The target was a STAS domain-containing protein from Marinilabilia.

Target sequence (possibly a single domain of the protein): MTNTVLKYEIIEEPGLIVRYLKGQIDLTSLFSLMLKSVEDKRYSKNFGVLYDIRDAEFVVQKESIEDFLGKVRGNSDIVARKRVAFLTMNPNQVVFSSLLNRLAVTGLFSLHTFSTLPSALSFLNVDSSFFQEVENTLQALKGTDD

Starting minibinder sequence: NYFRPIDPEEQARIAPSARAYLRRHPLRDEDGVPEDEENLELAAAYRLADGLQVLVYRRRDDGAFAYAVIPLQ

Co-folded model of the target and the binder:
């Protein structure tokens, strides 16, 4: 697999930012996606964030960490208090999640990893009546152009 | 790469201390209930470039992951 995909969608009700990552992901491309999604006119600071990273492999250079931290801390919409859920299926994805939790603004994020969509959405306080719509949104993100 | 995976032989060597760590520092589920260390199996371990270690555990009953970040000794 050689294509890298970073896409997002915003579901205004129930107030959810859905981010899909595929392929090799670095901190620069991740920040670009984060920025695009908070600059979207549908965005609200109260929205939770769902990352589907089950198709991603994270490559993090030590030198990129300070730059990433500076960019994230400099954007109040990105560091806004939110629940963040990561859908994972392998340890690389979990290690990356632990890095984000450790490096991100202390006490500002509630970040957890999950192996199933329903558990992740329950953590994000998404009512079960929306679970199918979120699943459909993820399938649409996965089925669009690479 | 900032994350360096620990190879399987070293992972096997550290697995007992990883379990002992859980007894001292229980991981907690969403309801704040301590995870049963018998339900957690070390799935992988990583060394980070800044001298920390990440232990990735998998729950035996549902396959979900948990992790702990510890300093190297």
């Amino acid at each position: 697999m050689t294509n890298t995909v970073l896409k997002y969608e915003i579901i205004e009700e129930p107030g959810l930012i859905v981010r899909y990552l595929k392929g090799q992901i670095d901190l620069t491309s991740l920040f670009s996606l984060m920025l695009k999604s908070v600059e979207d006119k549908r965005y609200s600071k109260n929205f939770g964030v769902l990352y589907d990273i089950r198709d991603a492999e994270f490559v993090v250079q030590k030198e990129s960490i300070e730059d990433f931290l500076g960019k994230v801390r400099g954007n109040s919409d990105i560091v806004a208090r939110k629940r963040v859920a990561f859908l994972t299926m392998n340890p690389n994805q979990v290690v990356f999640s632990s890095l984000l939790n450790r490096l991100a603004v202390t006490g500002l994020f509630s970040l957890h990893t999950f192996s199933t969509l329903p558990s992740a959405l329950s953590f994000l306080n998404v009512d079960s009546s929306f679970f199918q719509e979120v699943e459909n949104t993820l399938q649409a993100l996965k089925g669009t152009d690479d | 790469n900032y994350f360096r995976p620990i190879d399987p032989e070293e992972q096997a060597r550290i697995a007992p201390s990883a379990r002992a760590y859980l007894r001292r520092h229980p991981l907690r589920d969403e309801d704040g209930v301590p995870e049963d260390e018998e339900n957690l199996e070390l799935a992988a371990a990583y060394r980070l470039a800044d001298g920390l270690q990440v232990l990735v555990y998998r729950r035996r009953d549902d396959g979900a992951f948990a992790y702990a970040v510890i300093p190297l000794q």

All structures and outcomes below are model-based predictions, and none was tested experimentally.

## Round 1: position 65

Mutating F to Y at binder position 65 left predicted binding about the same. Both rings packed from a binder strand against target M89, N90, P91 and V94, where a loop meets a helix. The added hydroxyl appeared tolerated but found no partner, and the starting design remained the current lead.

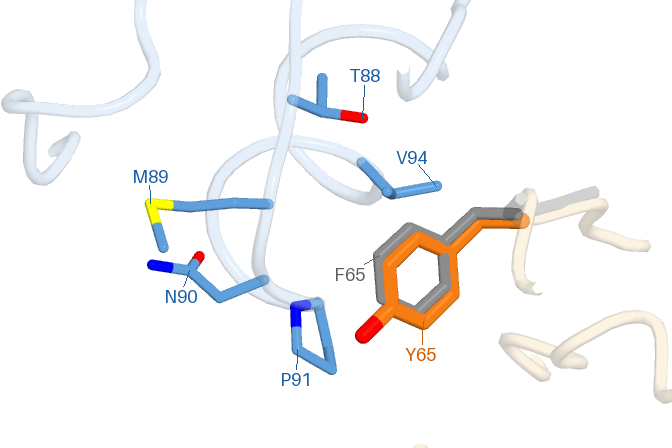
F to Y at position 65 beside target M89, N90, P91 and V94, with the old side chain gray, the new one orange and target residues blue. These views use one predicted model apiece and draw its polar contacts as dashes; the text counts only contacts that most of the models share.

## Round 2: position 54

Predicted binding after V to F at position 54 remained comparable. The valine, on a strand, rested against target V95, and the larger ring also reached S98. Binder N1 gained a backbone hydrogen bond to target Q61, while binder Y67 lost its bond to target N101. These changes may have offset each other, and the mutation was not kept.

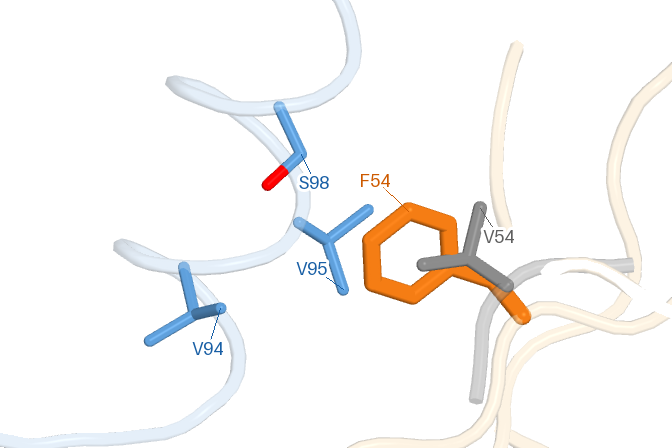
V to F at position 54, near target V94, V95 and S98.

## Round 3: position 65

With F to M at position 65, the complex was predicted to form about as readily. Methionine preserved the ring's contacts with target M89, N90, P91 and V94 and added T88, suggesting that a long, flexible hydrophobic side chain could stand in for an aromatic one. The current lead was unchanged.

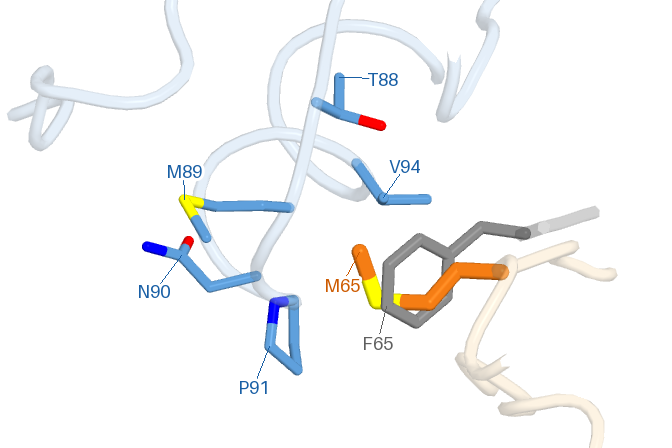
F to M at position 65, with target T88, M89, N90, P91 and V94.

## Round 4: positions 5 and 52

On mutating P to K at position 5 and L to F at position 52, predicted binding went up. Neither residue at strand position 5 held a steady target contact. At strand position 52, leucine only grazed target R102, whereas phenylalanine packed against it. Aromatic rings often pair well with arginine, but the gain could not be assigned to either mutation alone. Both entered the current lead.

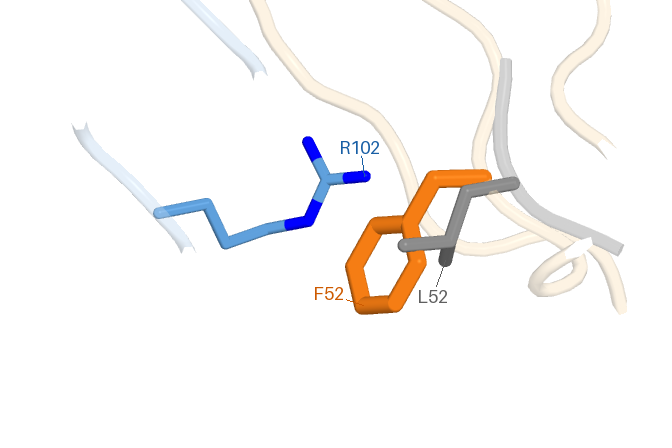
L to F at position 52, beside target R102.

## Round 5: position 2

Predicted binding after Y to L at position 2 deteriorated sharply. The tyrosine, in the binder's N-terminal loop, had packed against target V60, K62, I65 and L99, with a backbone-to-backbone hydrogen bond to V60. Leucine could not be placed reliably, so its contacts were uncertain. Hydrophobicity alone seemed insufficient here, and the mutation was discarded.

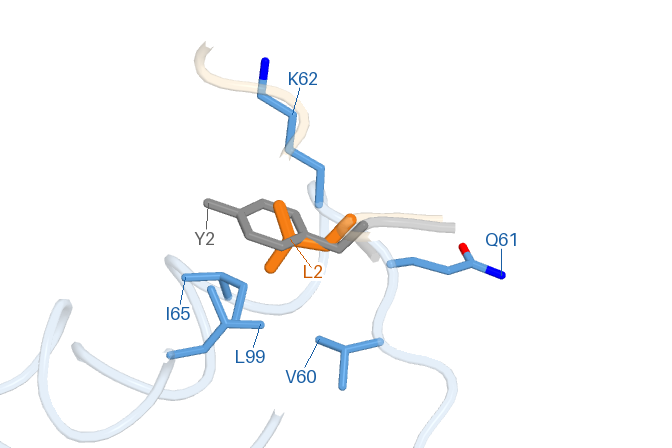
Y to L at position 2, among target V60, Q61, K62, I65 and L99.

## Round 6: positions 2 and 30

With Y to D at position 2 and E to Q at position 30, the complex was predicted to form far less readily. Aspartate merely brushed target V60, Q61 and K62, and binder V69 lost contact with target R102. In a binder loop, E30 had grazed target F114, whereas Q30 packed against target H112 and F123. A small, charged residue in the tyrosine's largely hydrophobic site was the likelier cause, although the mutations were not separated. Neither was kept.

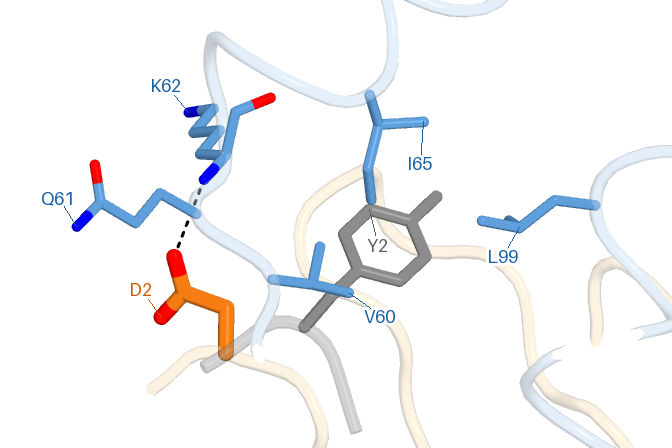
Y to D at position 2, with target V60, Q61, K62, I65 and L99.

## Round 7: position 34

On mutating P to L at position 34, predicted binding rose. Neither residue made steady contact with the target, so the interface did not explain the gain. Proline lacks a backbone NH, and replacing it may have suited this binder strand. L34 joined the current lead.

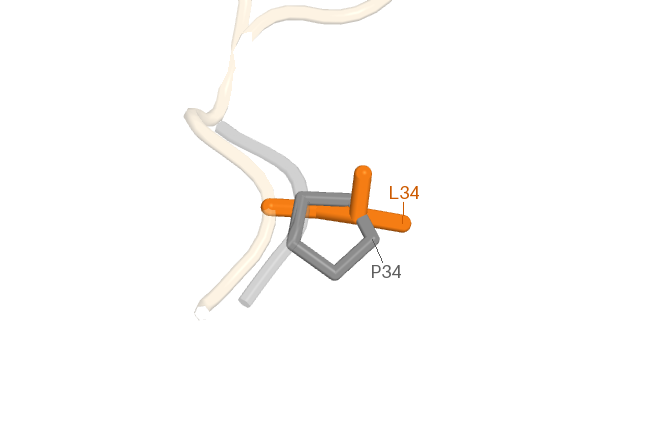
P to L at position 34, with no target residue close enough to be drawn.

## Round 8: position 50

Predicted binding after D to M at position 50 deteriorated greatly. The aspartate, in a loop, had formed a salt bridge with target R102, while the uncharged methionine found no lasting contact. New hydrogen bonds from binder E30 to target S119 and from the binder F65 backbone to target S115 apparently could not replace that charge pair. D50 was retained.

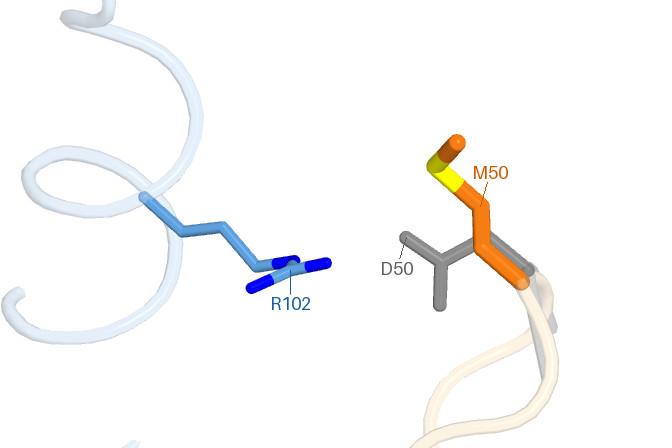
D to M at position 50, near target R102.

## Round 9: position 69

With V to Q at position 69, the complex was expected to form about as readily. Valine, on a strand, had packed against target R102. Glutamine packed against both R102 and S98 and hydrogen-bonded to R102 and the S98 backbone, while binder Y67 gained a bond to target N101. The extra bonds may only have repaid the cost of displacing water. The current lead kept V69.

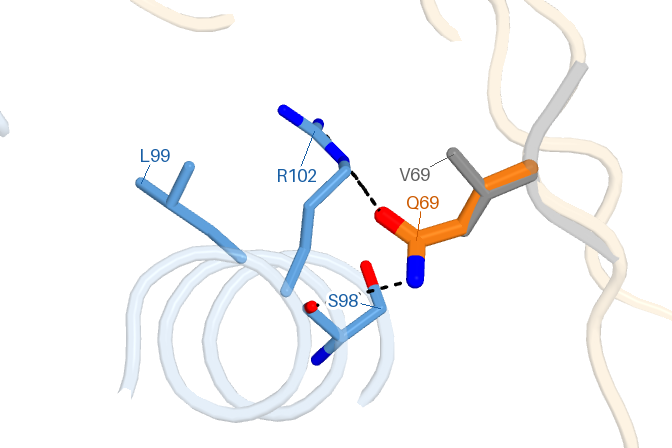
V to Q at position 69, beside target S98, L99 and R102.

## Round 10: position 7

Mutating D to S at position 7 left predicted binding essentially unchanged. Neither side chain at this loop position engaged the target steadily, which was consistent with the lost charge mattering little. The mutation was not carried forward.

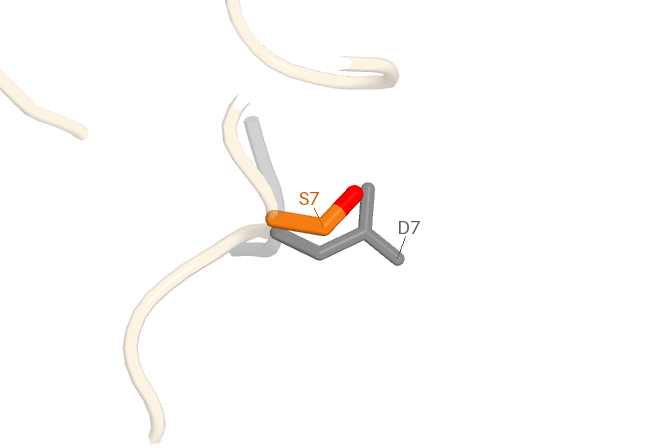
D to S at position 7, with no target residue near enough to show.

## Round 11: positions 2 and 65

Predicted binding after Y to Q at position 2 and F to I at position 65 deteriorated severely. The mutations removed one ring from target V60, K62, I65 and L99 and another from target M89, N90, P91 and V94. Neither replacement had a dependable modelled position. The drop resembled the earlier losses of Y2, but this round could not apportion it, and both mutations were rejected.

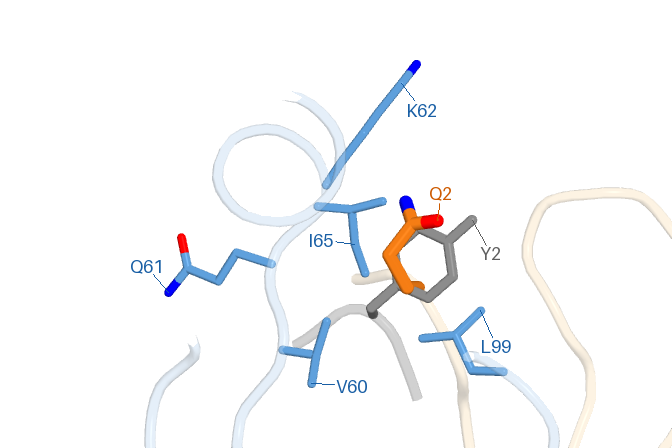
Y to Q at position 2, with target V60, Q61, K62, I65 and L99.

## Round 12: position 64

With A to L at position 64, the complex was predicted to form much less readily. Alanine, on the strand next to binder F65, had lightly touched target S115, and leucine packed against it. Binder N1 and A49 also gained contacts with target Q61 and K62, respectively. The contacts did not account for the loss, though a bulky hydrophobic group may have fitted poorly beside the polar serine. A64 stayed.

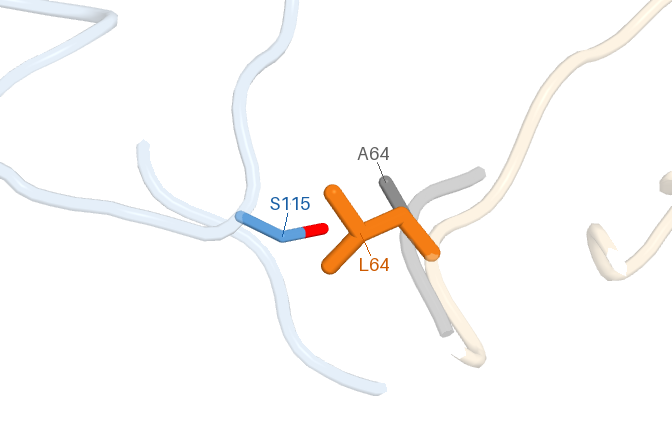
A to L at position 64, next to target S115.

## Round 13: position 30

On mutating E to D at position 30, predicted binding held steady. Both acidic side chains packed against target F114, so this loop position appeared to tolerate the shorter one. The current lead retained E30.

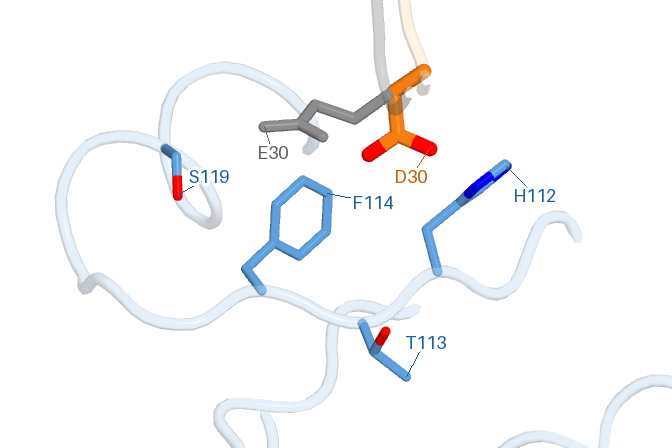
E to D at position 30, near target H112, T113, F114 and S119.

## Round 14: position 65

Predicted binding after F to I at position 65, this time alone, deteriorated. Isoleucine still met target M89, N90 and V94 but lost P91, and binder V56 lost target V94. New contacts, including a backbone hydrogen bond from position 65 to target S115 and packing of binder L48 against target V95 and L99, did not compensate. The shorter, β-branched side chain probably lacked the reach of F, Y or M, and it was not adopted.

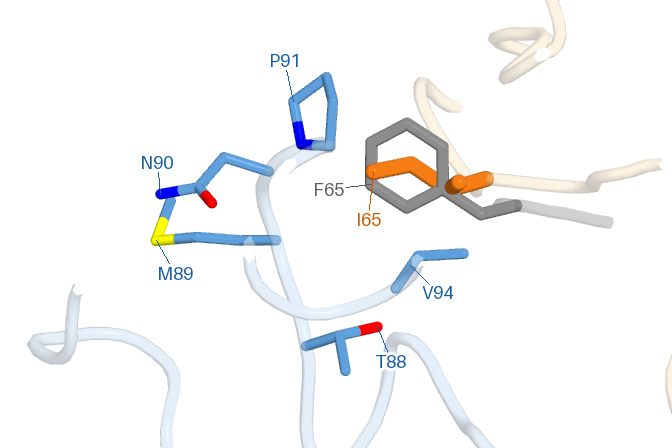
F to I at position 65, with target T88, M89, N90, P91 and V94.

## Round 15: position 52

With F to S at position 52, the complex was predicted to form about as readily. Serine exchanged the ring's packing against target R102 for a hydrogen bond to it, and binder E30 lost contact with target F114. Either way of engaging the arginine seemed acceptable, so the gain in round 4 need not have depended on an aromatic ring. F52 remained in the current lead.

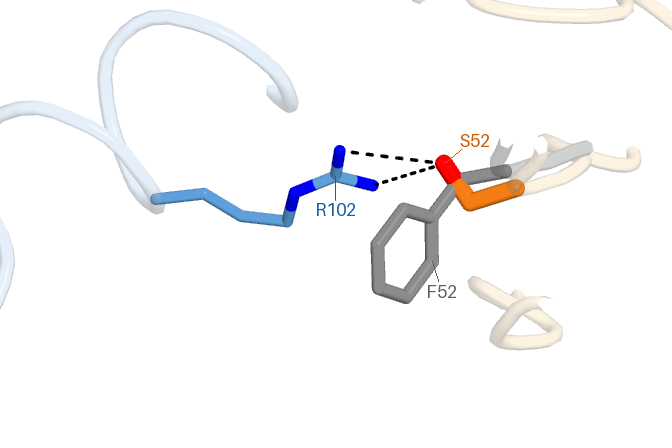
F to S at position 52, beside target R102.

## Round 16: position 35

On mutating E to K at position 35, predicted binding went up. Neither residue at this strand position had a stable target contact, but binder E30 gained hydrogen bonds to target S115, including its backbone. The charge reversal may therefore have acted indirectly, by shifting the nearby loop. K35 became part of the current lead.

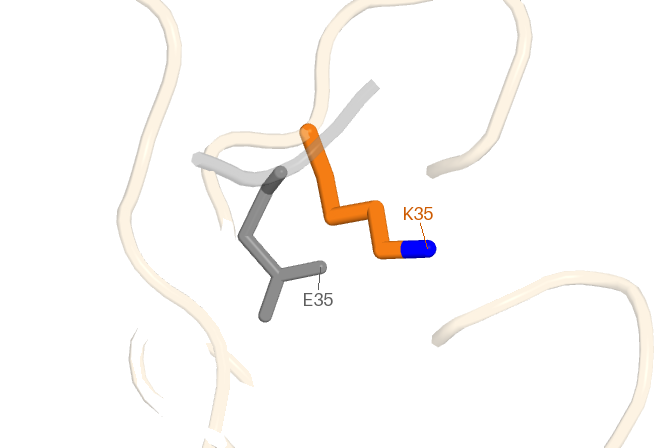
E to K at position 35, with no target residue close enough to appear.

## Round 17: position 65

Predicted binding after F to V at position 65 deteriorated steeply. Valine kept target V94 but exchanged M89, N90 and P91 for T113 and F114. New hydrogen bonds from binder E30 to target S119 and from binder R58 to the target M89 backbone did not offset this. Valine, smaller still than isoleucine, probably left more of the site unfilled, and F65 was retained.

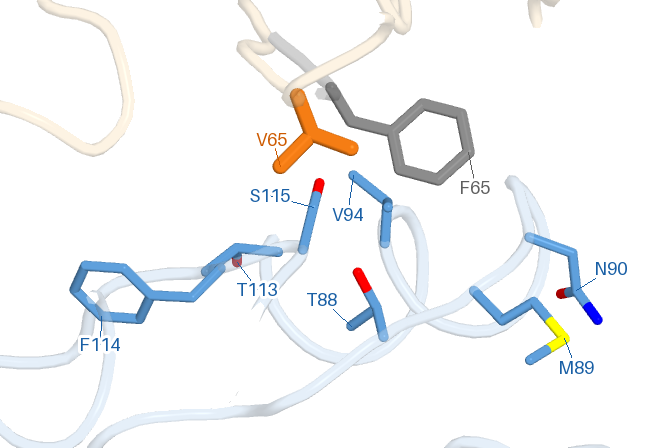
F to V at position 65, among target T88, M89, N90, V94, T113, F114 and S115.

## Final design and target preferences

The best design came from round 16 and differed from the start by K5, L34, K35 and F52. Its interface was modelled with confidence, and its predicted binding was far better, although only F52 among these residues contacted the target steadily.

Final sequence: NYFRKIDPEEQARIAPSARAYLRRHPLRDEDGVLKDEENLELAAAYRLADGFQVLVYRRRDDGAFAYAVIPLQ

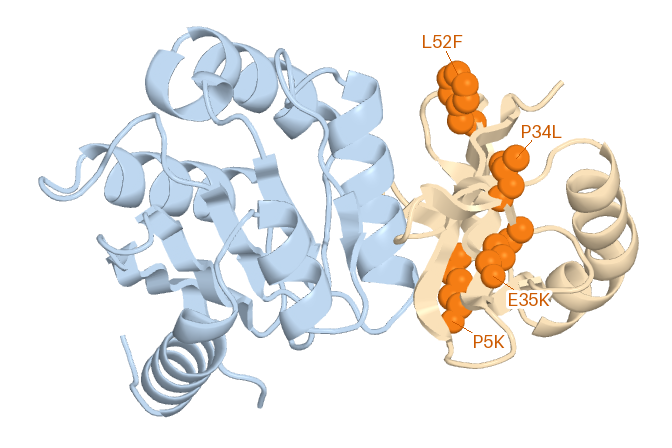
The final complex, with the target pale blue, the binder pale orange and side chains that differ from the start as orange spheres.

The predictions favored a largely hydrophobic binder face over the target's P91 to L99 helical stretch, supplied by binder F3, A44, Y46, V54, V56 and Y67. Of these, only position 54 was varied, and it accepted V or F. Binder E30 added contacts with target F114 and S115.

The clearest preferences were for tyrosine at binder position 2, against target V60, K62, I65 and L99; aspartate at position 50, paired with target R102; and F, Y or M at position 65, covering target M89, N90, P91 and V94. Positions 52 and 69 accepted either hydrophobic or hydrogen-bonding partners for R102. The predictions argued against replacing Y2 with smaller, non-aromatic residues, giving up the D50 salt bridge, putting bulk at position 64, or placing short β-branched side chains at position 65.